Interviewer: The target is a DoxX family membrane protein from Corynebacterium: MNFLTSAALRVIPGAFILNSGIGKIGMPADASKGIQDFAATGVPAVKEIPSDQFGTVLGWSETALGGALLAPFVPNAAAGAGLTAFSVGLLSLYFADDDNTEEDGIRPSEQGLSLAKDSFLLAIGLGLLVGGLFGGKKKNKKAKKAKKAKKNS

The starting binder is a nanobody, numbered sequentially along its chain: QVQLQESGGGLVQAGGSLRLSCTTSGFTFSTGYSSWFRQAPGEEREFVGAINYKGTTTDYADSVKGRFTISRDNAKNTFYLQMNSLKTEDTAVYYCAKPDNPYYSRATSFYQYWGQGTQVTVSS

Here is the predicted structure of the unmutated complex.
């Protein structure tokens, strides 16, 4: 995956998630409990975090993910894995409430439309992950061929 | 304009039952969670229970679980709180609430619209 393709996929989601994460750091206790209640509908394990601290913990987690997406030295596969995991978490919220879907349980209702759009983040995350893994394999094969050629000469 | 109106409050003996109603109007969405809160004198507003639009998901505070049942009638834009086995500690002003968003929470900050409140008094 070339640098321009990586930048096209990483910069906008990275900036968006970074800004979202920074905005959550230092969140008041009532708002933190509110976001935790919602997150727990899809990821019950978040209840293990004290409710007054959850918003800040999530904020730092999102800030770290956004930063990793914006950092050129972070491999595409690693950034993609992080974004994929984050997006799966968001989509778990979408599927946790059948108010978010039409009768088929898949197509978004009016209520669920905003959460359903998080599927675009999943697509980007999977693209980075797959591109990073296959690009890494091609790079390793080229490096092995170059090493072999040098050794044989 | 969004409006919520509680009804059905009153005086009841301990062990008795009471049914509260909340009629909603002016919402551009018929979606989001509908919730009941209560506030006893000198205390903060406390979550009682919530129901989603389809009525398939409910949540209750531990203090009322098994005694209170939330339900809704979407054709009438109304949701209900059935209170059974009432105790003196259930005495409070009961509020219905709705968010302006589709997200679930027990936190009062997630609820933009509130009714005026209805008094429930449980005598011993």

Designer: All structures and binding effects here are computed, and would need experiments to confirm them.

Interviewer: Is this binder improved by T31->K + Y33->R?

Designer: It appears so, as predicted binding strengthens. In CDR1, Y33 rests against the target's D97 and hydrogen-bonds to it, whereas R33 forms a salt bridge, a natural match for that acid. Position 31 only grazes the target's Q111 before and after, and the binder's S109 loses a backbone hydrogen bond to the target's D30. The charge pair may explain the gain, but neither edit is tested alone. Both enter the template, the best design so far.

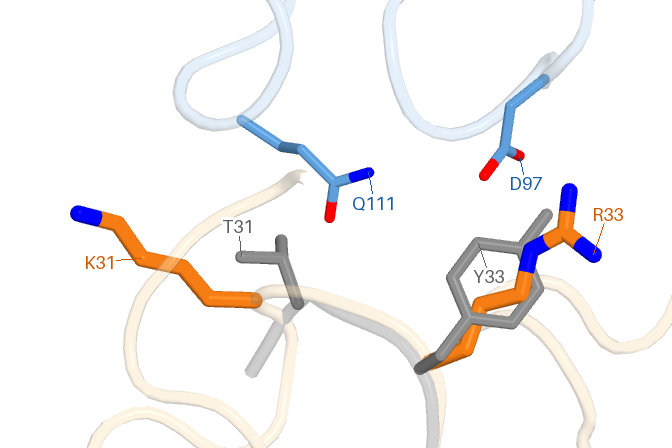
T31->K + Y33->R near target D97 and Q111, with old side chains gray, new ones orange and target residues blue. These views use one predicted model apiece and draw its polar contacts as dashes; the text follows the consensus of the predictions, so the two can differ.

Interviewer: Is the T56->S mutant worse at binding than the template?

Designer: No, it is predicted to be about equivalent. T56 in CDR2 hydrogen-bonds to the target's D98 and leans against it. Serine, a methyl group smaller, keeps the bond and loses the packing, which suggests the methyl adds little. The template keeps threonine.

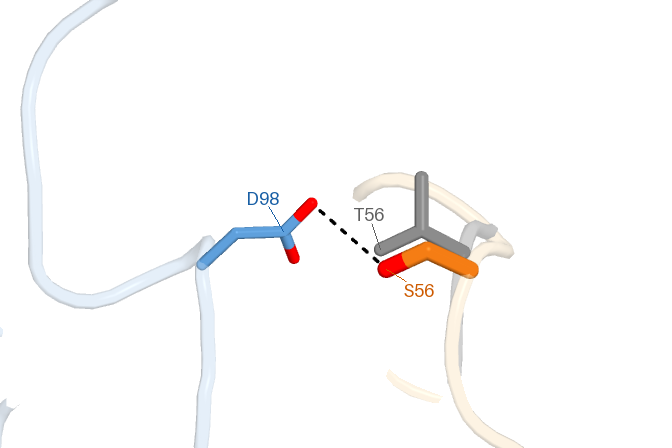
T56->S beside target D98.

Interviewer: Does the N52->R mutant lose or gain affinity?

Designer: It loses a great deal of predicted affinity. N52 in CDR2 hydrogen-bonds to the target's D97 and D98 and touches D99. Arginine makes salt bridges to the first two and bonds to the backbone of the target's A96. However, the binder's G32 loses its backbone bond to target Q111, and its K54 stops packing against D99. The charge suits this acidic patch, but the long side chain probably disturbs the surrounding fit. Asparagine stays.

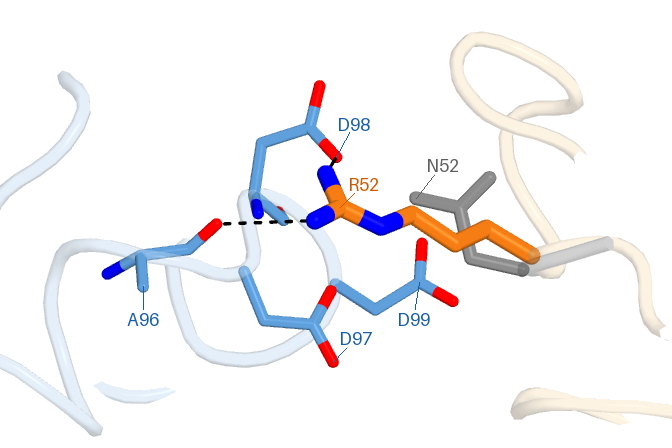
N52->R among target A96, D97, D98 and D99.

Interviewer: Does A107->T + S109->L bind more tightly than the template?

Designer: Yes, it is modelled to bind more tightly. Both CDR3 positions face a target helix. A107 only skims that helix's D30, G34 and D37, while threonine settles against its K33. Leucine at 109 trades serine's hydrogen bond to D30 for nonpolar contact with the target's A31. Elsewhere, binder Y103 leaves target L115, binder F110 leaves target I35, and binder S105 loses its bond to the G34 backbone. The new packing seems to outweigh those losses, and both edits are carried forward.

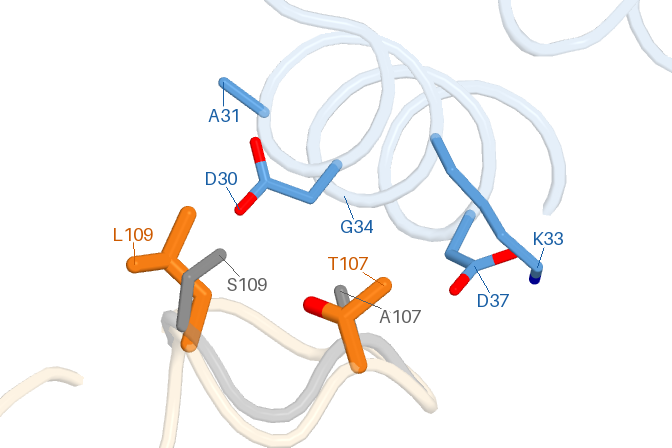
A107->T + S109->L alongside target D30, A31, K33, G34 and D37.

Interviewer: Tell me what T56->S does to affinity on this new template.

Designer: It leaves computed affinity about the same. Serine again holds the hydrogen bond to the target's D98 without the packing, so T56 remains.

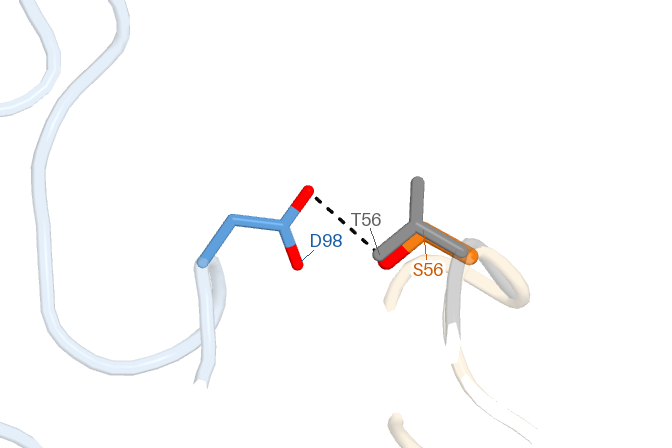
T56->S next to target D98.

Interviewer: Is the binder improved by R33->Y + P102->E?

Designer: It appears not; predicted binding worsens sharply. In the template, R33 pairs with the target's D97, and P102 in CDR3 lies against the target's Q111. The mutant cannot be placed reliably, so its contacts are unknown. Removing a positive charge and adding a negative one plausibly clashes with this acidic surface, though the effects cannot be separated. Neither edit is kept.

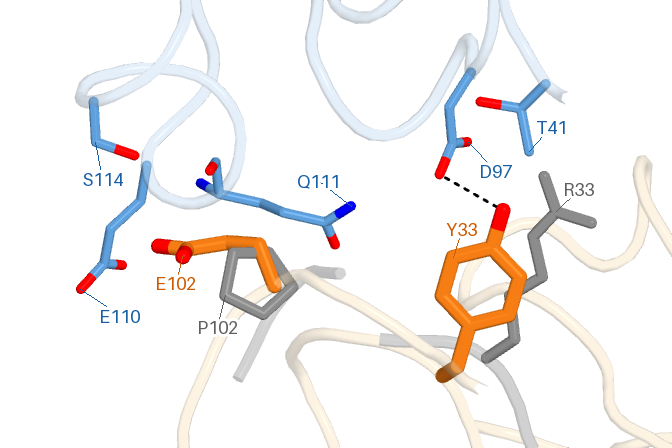
R33->Y + P102->E with target T41, D97, E110, Q111 and S114.

Interviewer: Is Y53->A + F110->V worse at binding than the template?

Designer: Yes, it is predicted to be far worse. Position 53 in CDR2 bonds to the target's D99 through its backbone, which alanine still does. F110 in CDR3 covers the target's G34, where the lack of a side chain leaves room for a ring, but valine finds no lasting contact. The binder's Y104 also loses a backbone-to-backbone bond with the target's F38. Either missing ring could be responsible, and both stay in the template.

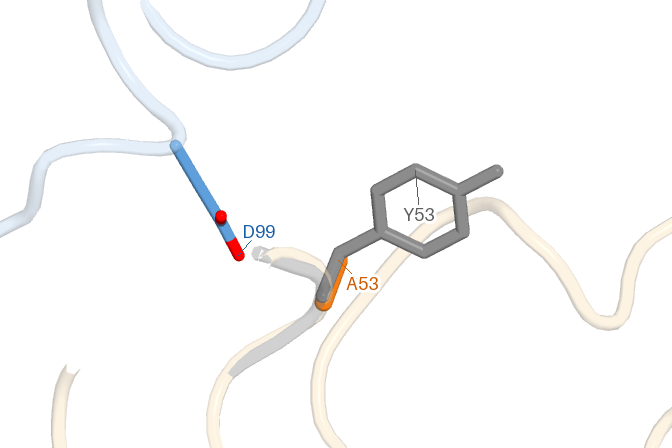
Y53->A beside target D99.

Interviewer: Does P102->L lose or gain affinity?

Designer: It loses affinity in the prediction. Leucine touches the target's Q111 just as proline does, so the contacts don't explain the drop. Proline restricts the backbone and may hold CDR3 in a useful shape. It is retained.

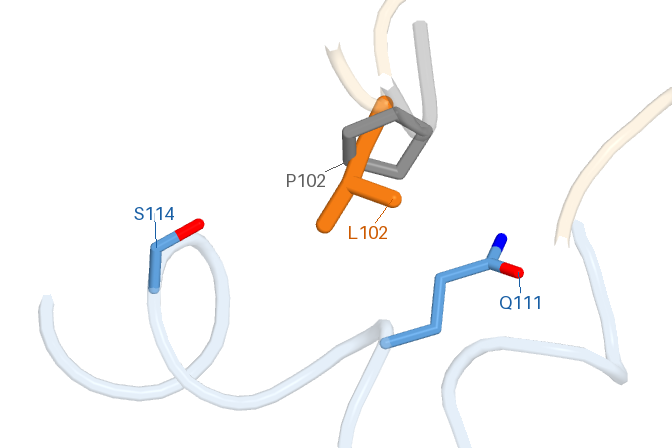
P102->L near target Q111 and S114.

Interviewer: Does the S30->L mutant bind more tightly?

Designer: Yes, tighter binding is predicted. S30 in CDR1 only brushes the target's Q111, and leucine has no stable contact of its own. The gains lie elsewhere: the binder's F29, K31 and P102 now sit against the target's E110, Q111 and L115, respectively. Leucine may therefore act indirectly, by shifting how the loops sit. It joins the template.

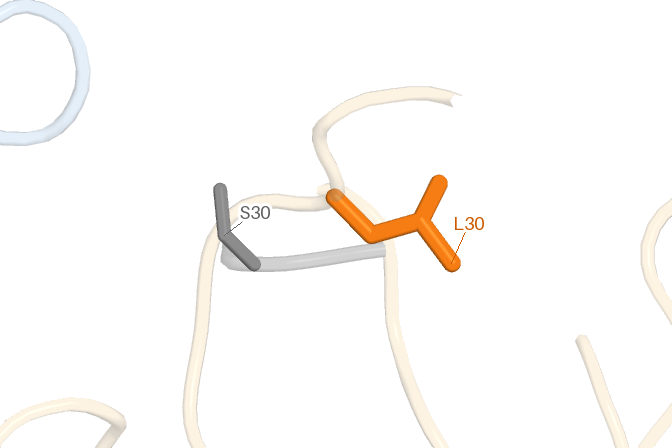
S30->L, with no target residue close enough to be drawn.

Interviewer: Tell me what P102->T does to affinity.

Designer: It lowers the computed affinity. Proline now touches both Q111 and L115 on the target, while threonine keeps only Q111. The contacts just gained by the binder's F29 and K31 also disappear. As with leucine, this fits a role for proline in shaping the loop, and P102 stays.

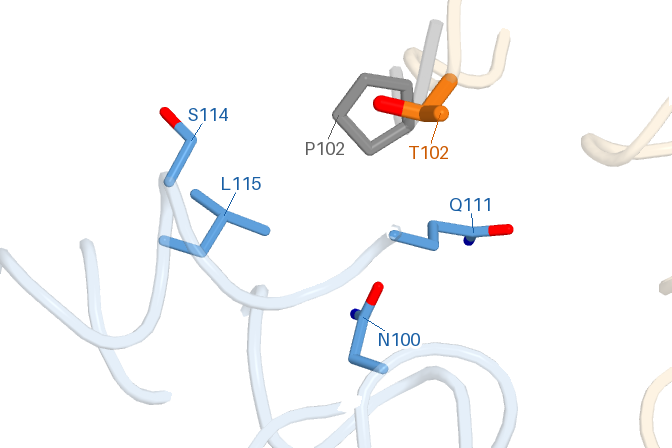
P102->T with target N100, Q111, S114 and L115.

Interviewer: Is the binder improved by K31->Q + N52->H?

Designer: It appears not; modelled binding is much weaker. In the template, K31 lies along the target's Q111, and N52 bonds to the target's D97 and D98. The mutant has no dependable placement to compare. A bulky ring at 52 or the lost charge at 31 might be to blame, and both edits are dropped.

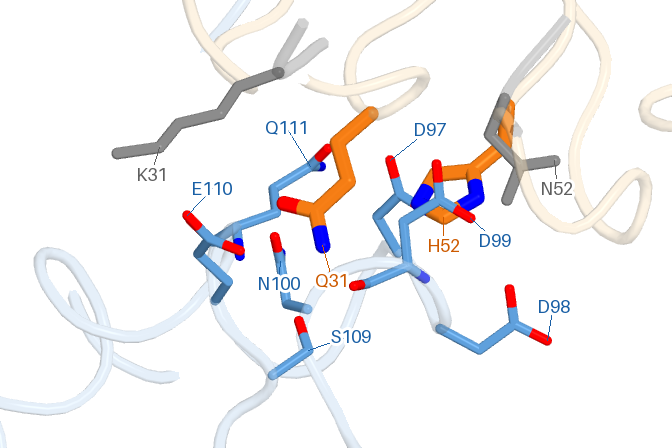
K31->Q + N52->H laid onto the template's pose, near target residues including D97, D98, D99 and Q111.

Interviewer: Is N52->K worse at binding than the template?

Designer: Yes, far worse by prediction. Lysine replaces asparagine's hydrogen bonds with salt bridges to the target's D97 and D98, but gives up contact with D99. The binder's F29, K31 and T56 also lose their packing against the target. As with arginine, a compact polar fit seems to matter more here than charge, so N52 remains.

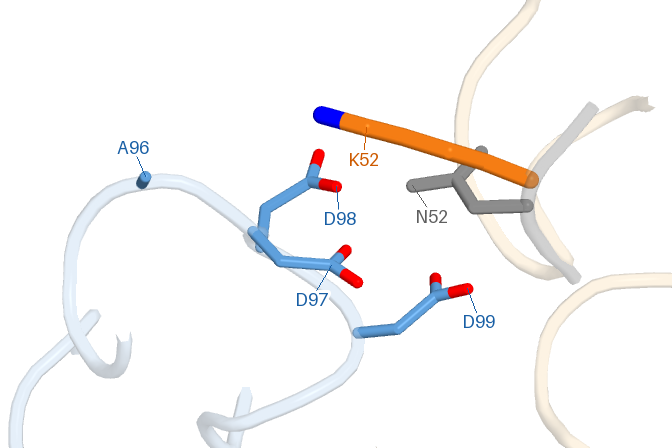
N52->K among target A96, D97, D98 and D99.

Interviewer: Does Y103->Q + F110->T bind more tightly?

Designer: No, binding is expected to be weaker. Glutamine at 103 in CDR3 still meets the target's F38, but without tyrosine's aromatic surface. Threonine at 110 loses phenylalanine's hold on the target's G34. Binder P102 also parts from target L115, and binder L109 from target A31. Smaller polar residues probably cover these nonpolar spots poorly, though neither edit is isolated. The template is unchanged.

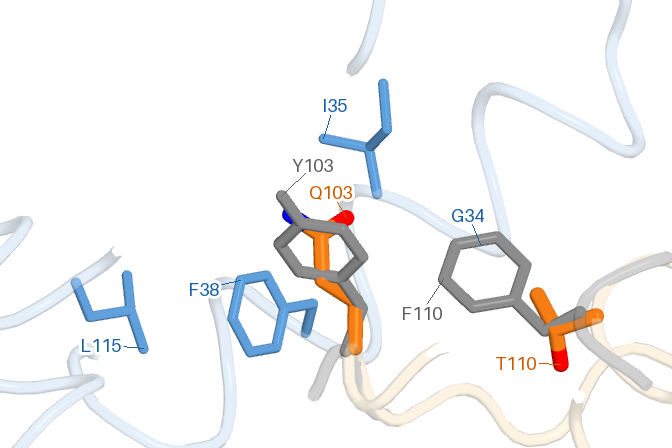
Y103->Q + F110->T near target G34, I35, F38 and L115.

Interviewer: Tell me what S105->T does to affinity.

Designer: It lowers predicted affinity steeply. S105 in CDR3 nestles against the target's G34 and D37 and hydrogen-bonds to D37. Threonine keeps that bond and the G34 contact, losing only the packing against D37. That hardly explains so large a drop, but there may be no room for a branched side chain this close to the helix. Serine stays.

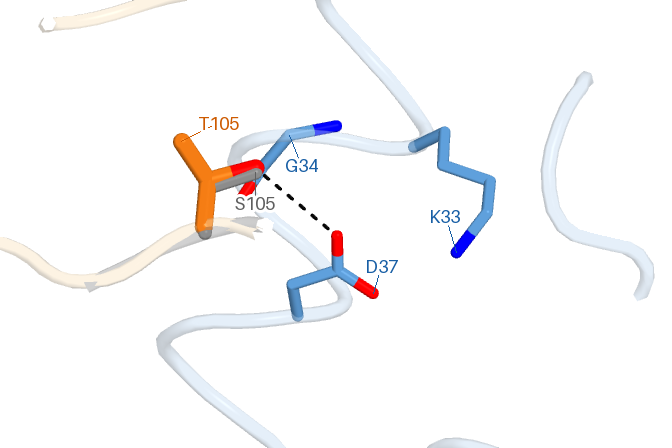
S105->T beside target K33, G34 and D37.

Interviewer: Is the binder improved by K54->R + T107->L?

Designer: It appears not; computed binding worsens greatly. Arginine at 54 in CDR2 preserves lysine's hydrogen bonds to the target's D98, D99 and T101, but no longer rests against D99. Leucine at 107 spreads beyond the target's K33 to D30 and G34, while binder P102 and L109 lose target L115 and A31, respectively. Extra bulk at either site could unseat other contacts, and neither edit is adopted.

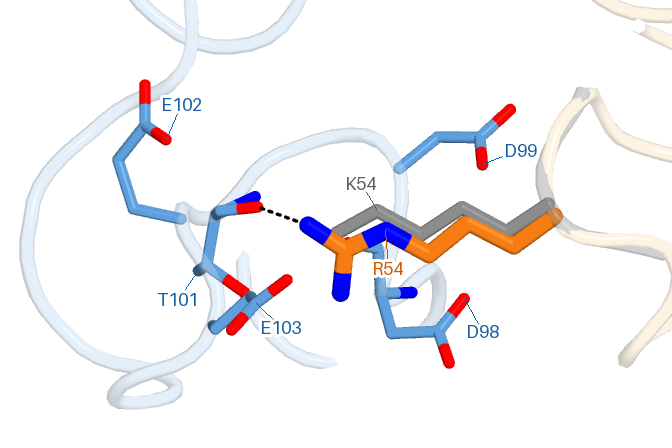
K54->R near target D98, D99, T101, E102 and E103.

Interviewer: Is P102->Y + R106->G worse at binding than the template?

Designer: Yes, it is predicted to be much worse. P102 normally touches the target's Q111 and L115, while R106 in CDR3 presses against the target's D37 and bonds to it through the backbone. No trustworthy bound arrangement emerges for the mutant. Removing proline and introducing glycine could both loosen the loop, and a positive charge is lost too. The template keeps both residues.

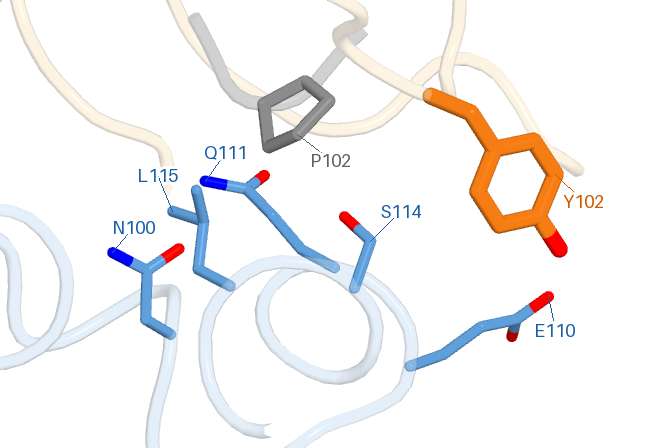
P102->Y laid onto the template's pose, near target N100, E110, Q111, S114 and L115.

Interviewer: Does T107->A lose or gain affinity?

Designer: It loses predicted affinity. Returning to alanine gives up the contact with the target's K33 and leaves only glancing ones with D30, G34 and D37. The binder's S105 regains its bond to the G34 backbone, apparently without compensating. This reversal isolates position 107 and indicates that threonine contributes in its own right, so it stays.

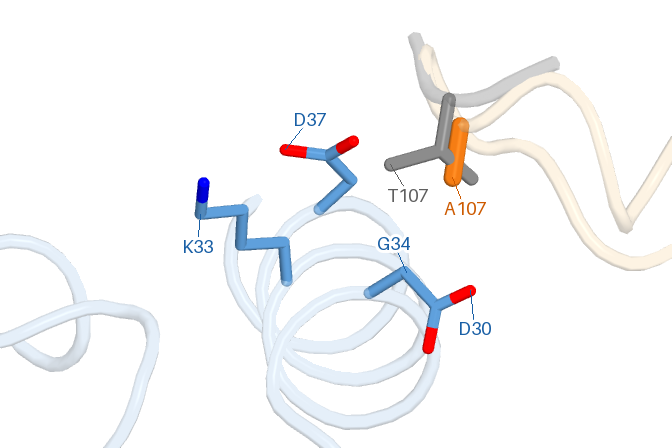
T107->A alongside target D30, K33, G34 and D37.

Interviewer: Which design is best overall?

Designer: The one carrying S30->L + T31->K + Y33->R + A107->T + S109->L. It is predicted to bind far better than the starting nanobody, with a confidently modelled interface.

Its sequence is: QVQLQESGGGLVQAGGSLRLSCTTSGFTFLKGRSSWFRQAPGEEREFVGAINYKGTTTDYADSVKGRFTISRDNAKNTFYLQMNSLKTEDTAVYYCAKPDNPYYSRTTLFYQYWGQGTQVTVSS

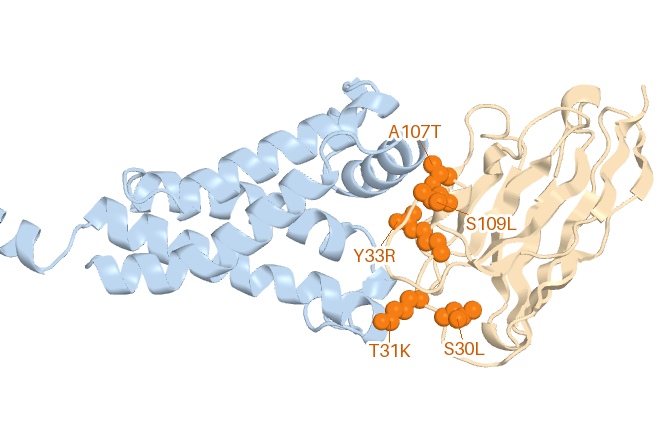
The whole final complex, with the target pale blue, the binder pale orange and side chains that differ from the start as orange spheres.

Interviewer: What does this target want from a binder?

Designer: At the target's acidic D97 to D99 stretch, the predictions favor a binder with positive R33 and K54 around a compact N52, plus a small hydroxyl side chain at 56, either threonine or serine. Along the target helix from D30 to F38, they favor small S105 and mid-sized T107, in a loop that also offers R106, nonpolar L109 and aromatic Y103 and F110. Near the target's E110, Q111 and L115, the binder's F29, K31 and rigid P102 make the contacts, apparently helped by L30.

They disfavor long positive side chains at 52, even with new salt bridges, as well as threonine at 105, alanine at 107 and replacing P102. Paired edits that strip aromatic rings or enlarge both 54 and 107 also fare poorly. A new contact seems to help only when the rest of the interface can accommodate it.